The starting design is an antibody Fv modelled against a PB1 domain-containing protein from Rhododendron griersonianum. Its VH loops lie across target strands and a neighbouring loop, while its VL loops rest mainly on a helix.

Target: MSTTPRKLMCFCYSGGERMANADGSLGKYMGGVSEATVIEDGISFEELVVKICSRMDMSPDGKSLFYSTSKDKSKHLHMRDVDGVSMMFYLNEDEVDIFVEEETLANTPKECNISSSDTILKRLLF

Starting design: VH: EVQLVESGPSLVKPSQTLSLTCSVTGDSITSGSGNWIRKFPGNKLEFMGYINPAGSTSYKPSLKSRISITRDTSKNQYFLQLNSVTAEDTATYYCARKTYYSRGSPQGMEYWGQGTSVTVSS VL: DIQMTQTTSSLSASLGDGITISCRASQDILDDLNWYQQKPDGTVKLLIYYADNLESGVPSRFSGSGSGTDYSLTISNLEQEDIATYFCQQRISENRTFGGGTKLEIK

Here is the predicted structure of the unmutated complex.
């Protein structure tokens, strides 16, 4: 086994959208901005988010990362943790497309400091 | 060739608002981010803030309450507004621009203006 | 807030020499470090980005190295035009702080 960490060329995209191919699968990213960087295996998820967002002049707060695979560029796989980063490296050999999106609110929005139980949040989903 | 030129007053009175313009030629500002940096007497550099292609801004925390960075994409210009200036805001002000990579293009480039000297004095 | 420290504020060297300028970050900056040259006339030019990548048009006698918190700029075969102040800058955070600068003089 090599003692040198594997590297991926990352093509990072934000602020646009993926176009549908003729067969209905997701294809080319249009609009927005793009950047390229190199990442080494062993990078943490938190470090990866910071590195990509700094490259794209964005705050890392409230961002989600997605990636495609070498075998299926139409995939849009959510990467959330160290296992997600490891899977991205496993599924891709030389390069990867990474998509930076605003984090979607998982449930009712949190406008106030509400503790766990008995939560009825205001509907400010705009 | 991408060029940046800072313009604005060379003298501003204390408590007033400093307003500077960065005019960009040779490329559209929608393809990159604009940064404002200043150099104090004694040659210390300070990052002030940026505006990205989407129009989102980020500011140095100590300046956040009195700084505003905006742009006009039709004029291809960035703007800096710094409120409530004091003698400590005396500096040379630079705008700088970074372009983003696109497929089929080389790595982005960073360009700086020549700087404009601003003195805050009564 | 990430502090960037250049402990050497000035140095003097002869034409043809090599020199190294150090920069230390208060925390890991993931190689997101730029080096800038400020000429005596005030013009500023990016030399190195991402710690060790040479900007287009910069002579190959300039090189960068380092990782984590410790970074260096090396200039070999010093030329008269290299008289300048050199700054490091981290860009990993949104508040992109600069080092204090290292002034190079050619004796």
């Amino acid at each position: 086994m090599s003692t040198t960490p594997r590297k991926l060329m990352c093509f990072c995209y934000s602020g646009g959208e993926r176009m549908a191919n003729a067969d209905g699968s997701l294809g080319k990213y249009m609009g927005g901005v793009s950047e390229a960087t190199v990442i080494e295996d062993g990078i943490s998820f938190e470090e990866l988010v910071v590195k990509i967002c700094s490259r794209m002049d964005m705050s890392p707060d409230g961002k989600s990362l997605f990636y495609s695979t070498s075998k299926d560029k139409s995939k849009h796989l959510h990467m959330r943790d160290v296992d997600g980063v490891s899977m991205m490296f496993y599924l891709n050999e030389d390069e990867v497309d990474i998509f930076v999106e605003e984090e979607t609110l998982a449930n009712t929005p949190k406008e106030c400091n509400i503790s766990s139980s008995d939560t009825i949040l205001k509907r400010l989903l705009f | 060739e991408v060029q940046l030129v800072e313009s604005g007053p060379s003298l501003v009175k204390p408590s007033q608002t400093l307003s500077l313009t960065c005019s960009v030629t040779g490329d559209s500002i929608t393809s990159g981010s604009g940064n404002w940096i200043r150099k104090f007497p004694g040659n210390k550099l300070e990052f002030m803030g940026y505006i990205n292609p989407a129009g989102s801004t980020s500011y140095k925390p100590s300046l956040k309450s009195r700084i505003s960075i905006t742009r006009d994409t039709s004029k291809n210009q960035y703007f800096l507004q710094l409120n409530s200036v004091t003698a400590e805001d005396t500096a040379t002000y630079y705008c700088a621009r970074k372009t983003y990579y696109s497929r089929g293009s080389p790595q982005g480039m960073e360009y700086w203006g020549q700087g404009t000297s601003v003195t805050v004095s009564s | 807030d990430i502090q960037m420290t250049q402990t050497t504020s000035s140095l003097s060297a002869s034409l043809g020499d090599g020199i190294t300028i150090s920069c230390r970050a208060s925390q890991d900056i993931l190689d997101d470090l730029n080096w800038y040259q400020q000429k005596p006339d005030g013009t500023v030019k990016l030399l190195i980005y991402y710690a060790d990548n040479l900007e287009s048009g910069v002579p190959s006698r300039f090189s960068g190295s380092g990782s984590g918190t410790d970074y260096s700029l090396t200039i070999s075969n010093l030329e008269q035009e290299d008289i300048a102040t050199y700054f490091c800058q981290q860009r990993i955070s949104e508040n992109r702080t600069f080092g204090g600068g290292t002034k190079l003089e050619i004796k």

Numbering runs sequentially along each chain. All structures and outcomes here are computed, with each effect drawn from comparing predicted interfaces rather than from measurement.

Should VH K98->A bind the target worse than the running best, for now the starting design? Yes, far worse, by prediction. This CDR-H3 lysine forms a salt bridge with target E35 and a hydrogen bond to the backbone of target R55. Alanine can do neither, which probably explains why the candidate finds no reliable placement.

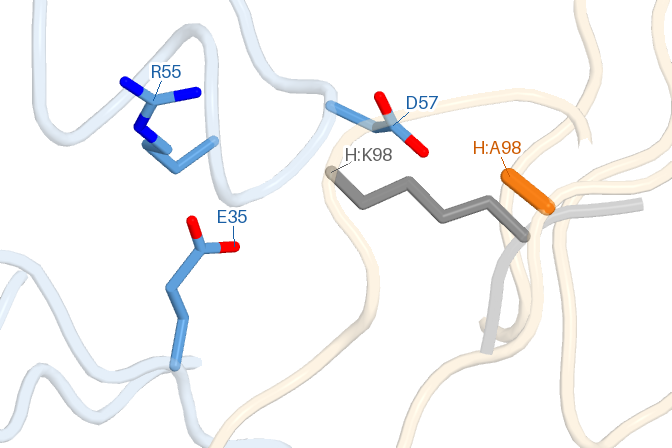
VH K98->A beside target E35, R55 and D57, with the old side chain gray, the new one orange and target residues blue. Dashes in these pictures mark polar contacts in a single prediction; the text counts only contacts that most of the models share.

Does VL I92->V + E94->L reduce predicted affinity? Yes, sharply. In CDR-L3, I92 rests against target V50 and K51, and E94 against target S59. Valine shortens one side chain and leucine removes the other's charge, but with no dependable model of the complex, neither can be singled out.

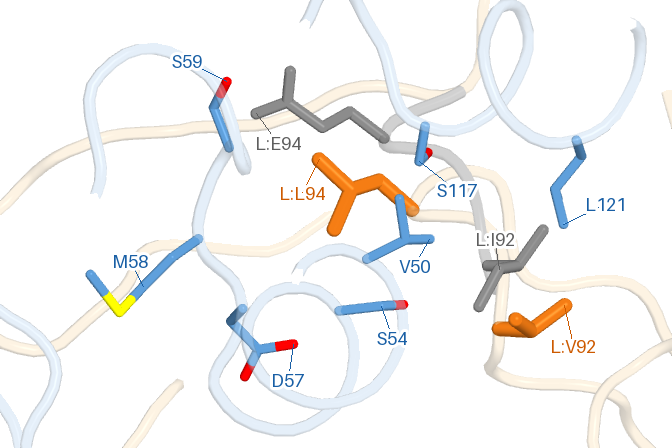
VL I92->V + E94->L near target V50, S54, M58 and S59.

How would VH R103->L + VL E94->Y alter engagement with the target? Predicted engagement is much weaker. VH R103 lies against target F11, hydrogen bonds to target Y13 and pairs with target D97. Leucine cannot make those polar links, while tyrosine adds bulk where VL E94 met target S59. The docking becomes uncertain, and either change could be responsible.

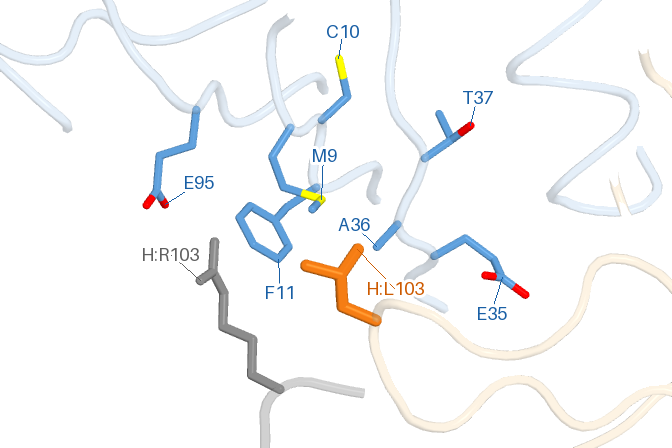
VH R103->L, laid onto the earlier pose, near target F11, E35 and E95.

Does VH S33->V + S102->P strengthen binding? Yes, greatly, in the prediction. In CDR-H1, valine gives up serine's hydrogen bond to target D57 but stays against it. Proline, like the serine before it, only grazes target S34, though it may stiffen CDR-H3. VL Y50 gains a hydrogen bond to target R55, while VH Y101 loses packing. These contacts do not explain so large a gain, and the pair goes forward together as the running best.

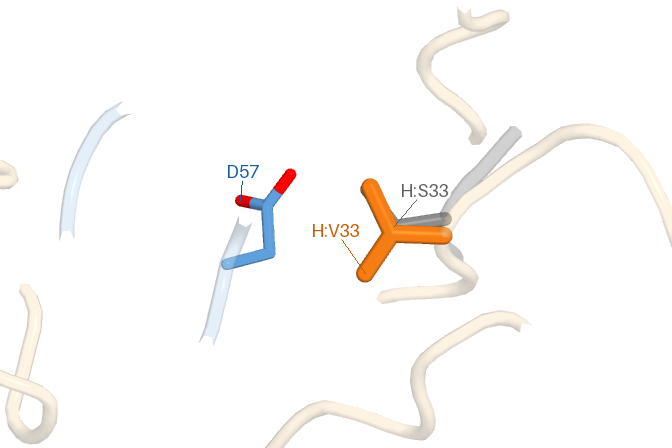
VH S33->V next to target D57.

Is complex formation favoured or disfavoured by VH Y100->V? Neither: the prediction is about the same. Tyrosine covers target V33, E35 and M56 and hydrogen bonds to D57 and the M56 backbone, whereas valine just brushes target S34 and E35. The binder resettles, and new hydrogen bonds from VH Y50 to the target M58 backbone and VH S105 to target E35 may compensate. The running best keeps its tyrosine.

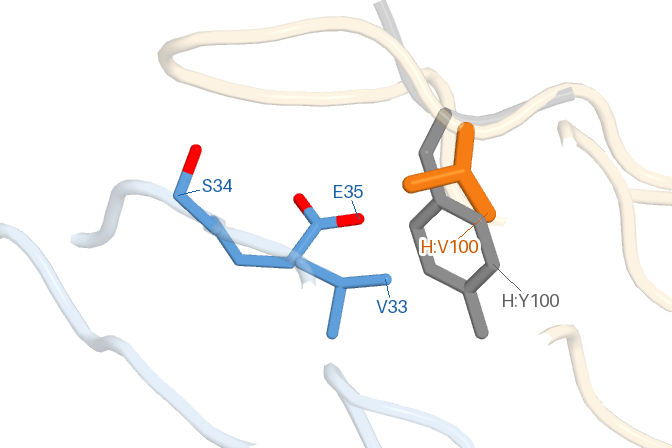
VH Y100->V near target V33, S34 and E35, with the old binder laid onto the new pose.

Is it true that VH G104->Y + VL R91->P binds more poorly than the running best? Yes, predicted binding is far poorer, with no trustworthy pose. A large ring replaces a flexible glycine at the edge of target F11, and proline removes the salt bridge from VL R91 to target D57. Either could distort its loop.

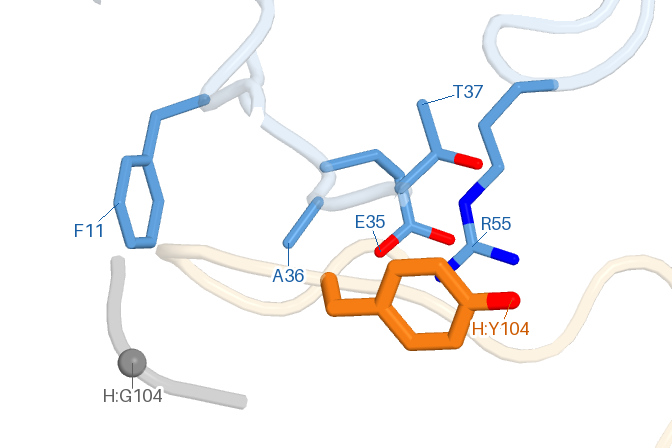
VH G104->Y, laid onto the earlier pose, near target F11, E35 and R55.

Should VL D32->E bind worse than the running best? No, it is predicted to bind better. The CDR-L1 aspartate hydrogen bonds to target S54. Glutamate carries the same charge one carbon farther, forming salt bridges with target K51 and R55 and lying along R55. That reach seems to suit the positive face of the helix, and the change is carried forward.

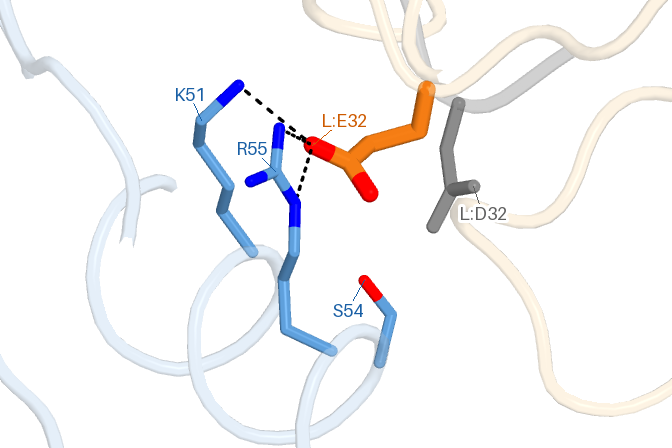
VL D32->E among target K51, S54 and R55.

Does VH A54->G + G104->D reduce affinity? No, it raises the computed affinity. Neither position, in CDR-H2 and CDR-H3 respectively, touches the target consistently before or after. Elsewhere, VH K98 settles against target D57 and VH R103 gains a salt bridge with target E35, so the benefit may come through loop shape. Both changes join the running best.

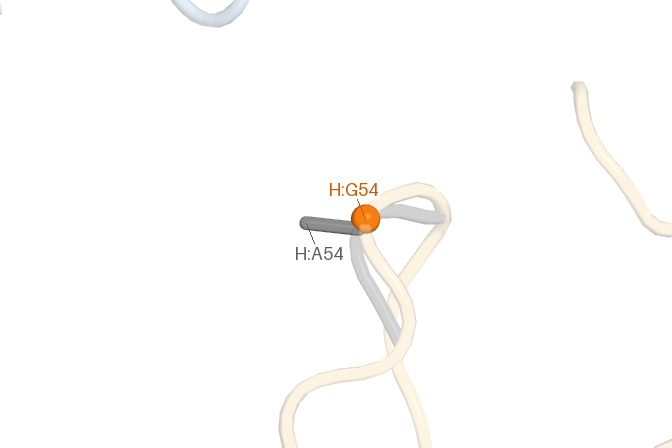
VH A54->G, with no target residue close enough to draw.

What would VH Y100->I + VL S93->N do to engagement? It weakens it greatly in the model. Isoleucine keeps only tyrosine's contact with target V33, and asparagine skims target V50 and S54, where serine had no lasting contact. The binder moves, losing the salt bridge from VH K98 to target E35 and the backbone pairing of VH Y101 with target S34.

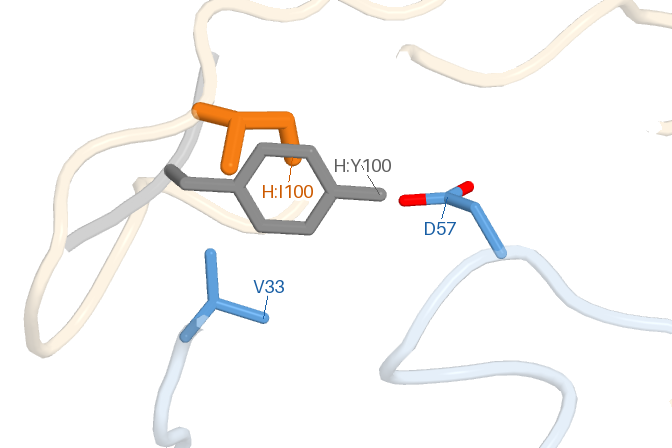
VH Y100->I near target V33 and D57, with the old binder laid onto the new pose.

Does VL L30->Y + R96->L strengthen binding? No, predicted binding is much weaker. L30 fits against target E47 and K51, where tyrosine may be too large. Leucine cannot reproduce R96's salt bridge with target D57 or its hydrogen bond to the target S54 backbone. No convincing complex emerges to separate these effects.

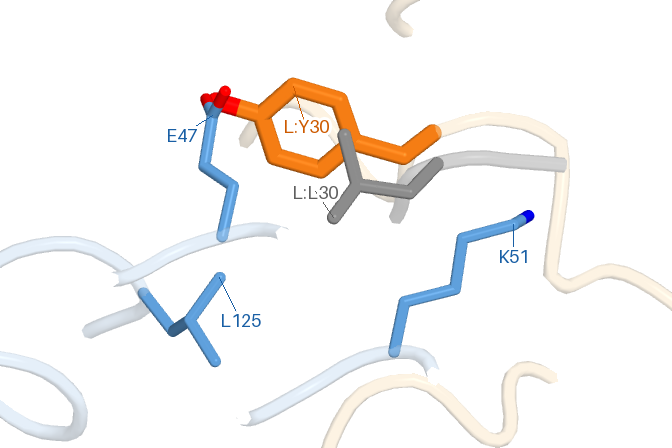
VL L30->Y, laid onto the earlier pose, near target E47, K51 and L125.

Is complex formation favoured or disfavoured by VH Y100->I alone? Disfavoured, says the prediction, though less than with VL S93->N, which suggests the asparagine added harm. Isoleucine again holds only target V33, and VH Y101 loses its hold on target F11 and S34 as the binder shifts. Since valine was tolerated in an earlier design, losing the ring is not the whole explanation; how the loop resettles probably matters.

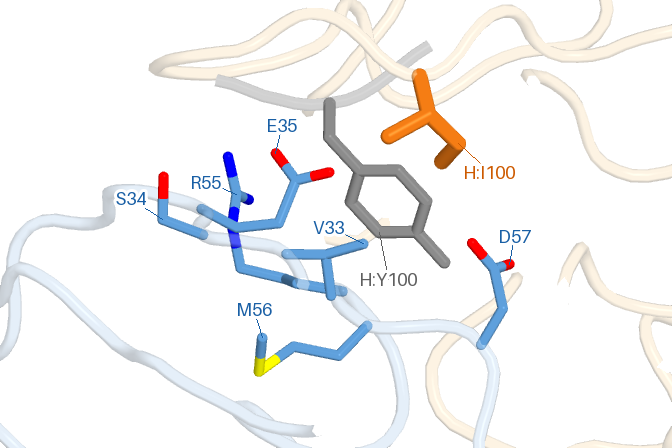
VH Y100->I near target V33, E35, M56 and D57.

Is it true that VH P102->L + VL D28->Y binds more poorly? Yes, by a wide predicted margin. Leucine reaches target F11, where proline only grazed S34, and tyrosine removes an unfavourable negative charge near target E47 without making a stable contact. Both sound helpful, yet VH Y101 loses target F11 and its backbone pairing with S34. Proline may have been holding the loop in shape, though this pair cannot establish that.

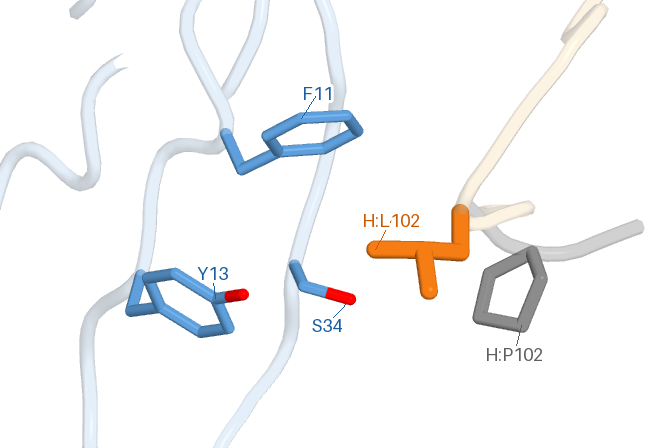
VH P102->L near target F11, Y13 and S34.

Should VL E32->D + E94->L bind worse than the running best? Yes, it is expected to bind far worse. Aspartate loses the salt bridges to target K51 and R55, hardly reaching the latter. Leucine extends position 94's contact from target S59 to S54 and M58, without rescuing the candidate. The result fits the earlier preference for glutamate at VL 32, though leucine may contribute.

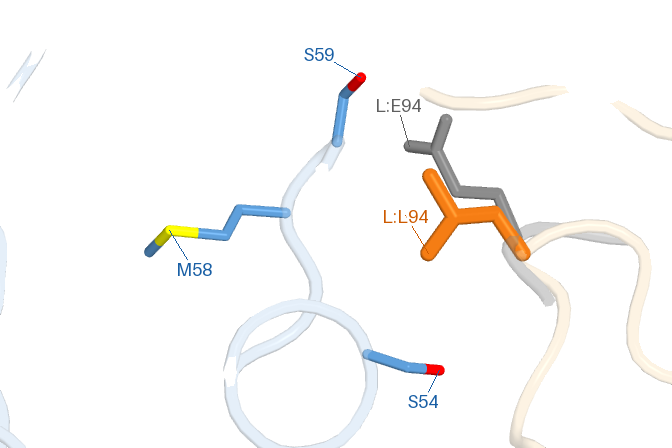
VL E94->L beside target S54, M58 and S59.

Does VH Y50->W + VL Y50->V reduce affinity? Yes, the modelled drop is large. In CDR-H2, tryptophan stays against target D57 but loses tyrosine's hydrogen bond to its backbone. In CDR-L2, valine makes only glancing contacts where the ring lay against target R55. Either loss could matter.

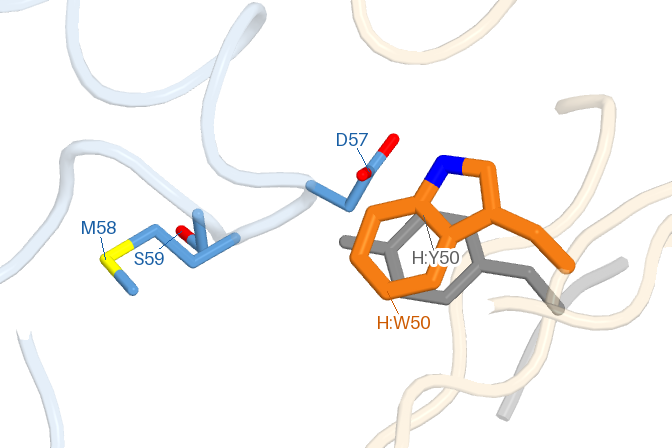
VH Y50->W beside target D57, M58 and S59.

How would VH V33->H affect engagement? Predicted engagement falls steeply, and the model cannot place the binder with confidence. Valine sits directly against target D57, as serine did. Histidine's larger ring probably crowds a spot that several binder residues share.

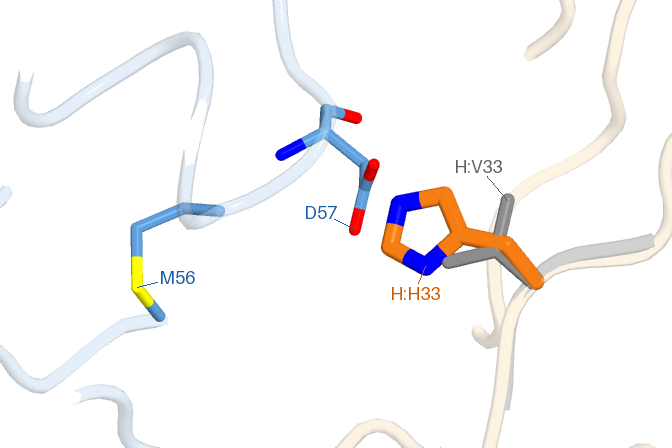
VH V33->H, laid onto the earlier pose, near target M56 and D57.

Does VL R96->K strengthen binding? No, it is predicted to weaken it greatly. Arginine links target D57 and the S54 backbone, whereas lysine holds neither, and VL R91 also loses its salt bridge to target D57. Charge alone seems insufficient without arginine's reach and broad hydrogen-bonding tip.

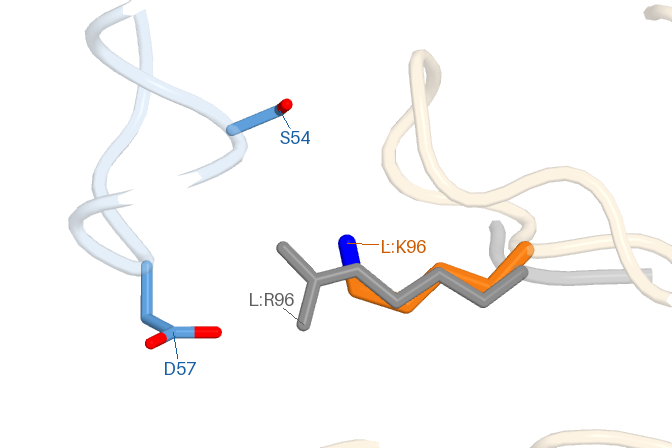
VL R96->K near target S54 and D57.

The best design overall carries VH S33->V + A54->G + S102->P + G104->D and VL D32->E. It has a confidently modelled interface and is predicted to bind far better than the start.

Final design: VH: EVQLVESGPSLVKPSQTLSLTCSVTGDSITSGVGNWIRKFPGNKLEFMGYINPGGSTSYKPSLKSRISITRDTSKNQYFLQLNSVTAEDTATYYCARKTYYPRDSPQGMEYWGQGTSVTVSS VL: DIQMTQTTSSLSASLGDGITISCRASQDILDELNWYQQKPDGTVKLLIYYADNLESGVPSRFSGSGSGTDYSLTISNLEQEDIATYFCQQRISENRTFGGGTKLEIK

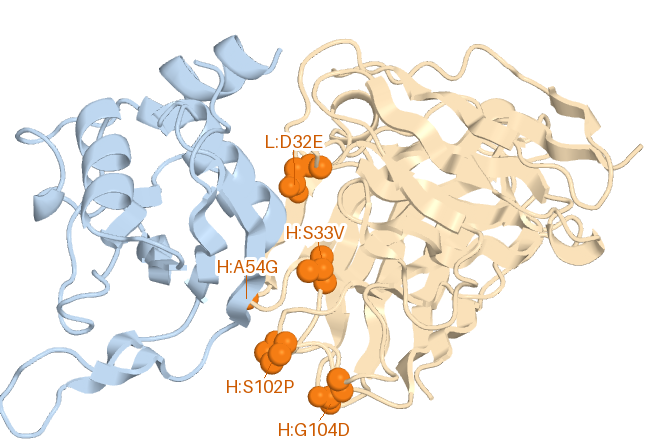
The final complex, with the target pale blue, the binder pale orange and side chains that differ from the start as orange spheres.

The predictions favour a binder built around target D57, with positive charge from VH K98, VL R91 and especially an arginine at VL 96, a compact side chain at VH 33, and hydrogen bonds to its backbone from VH Y50 and N52. On the helix, they favour a glutamate at VL 32 to reach target K51 and R55, with VL L30, Y50 and I92 packed alongside. On the strands, they favour VH K98 and R103 pairing with target E35, and a CDR-H3 shape that keeps VH Y101 against target F11 and S34.

The clearest things to avoid are alanine at VH 98, histidine at VH 33, lysine at VL 96 and isoleucine at VH 100, where tyrosine or possibly valine fares better. Replacing VL E94 also accompanies large predicted losses, though always alongside another change.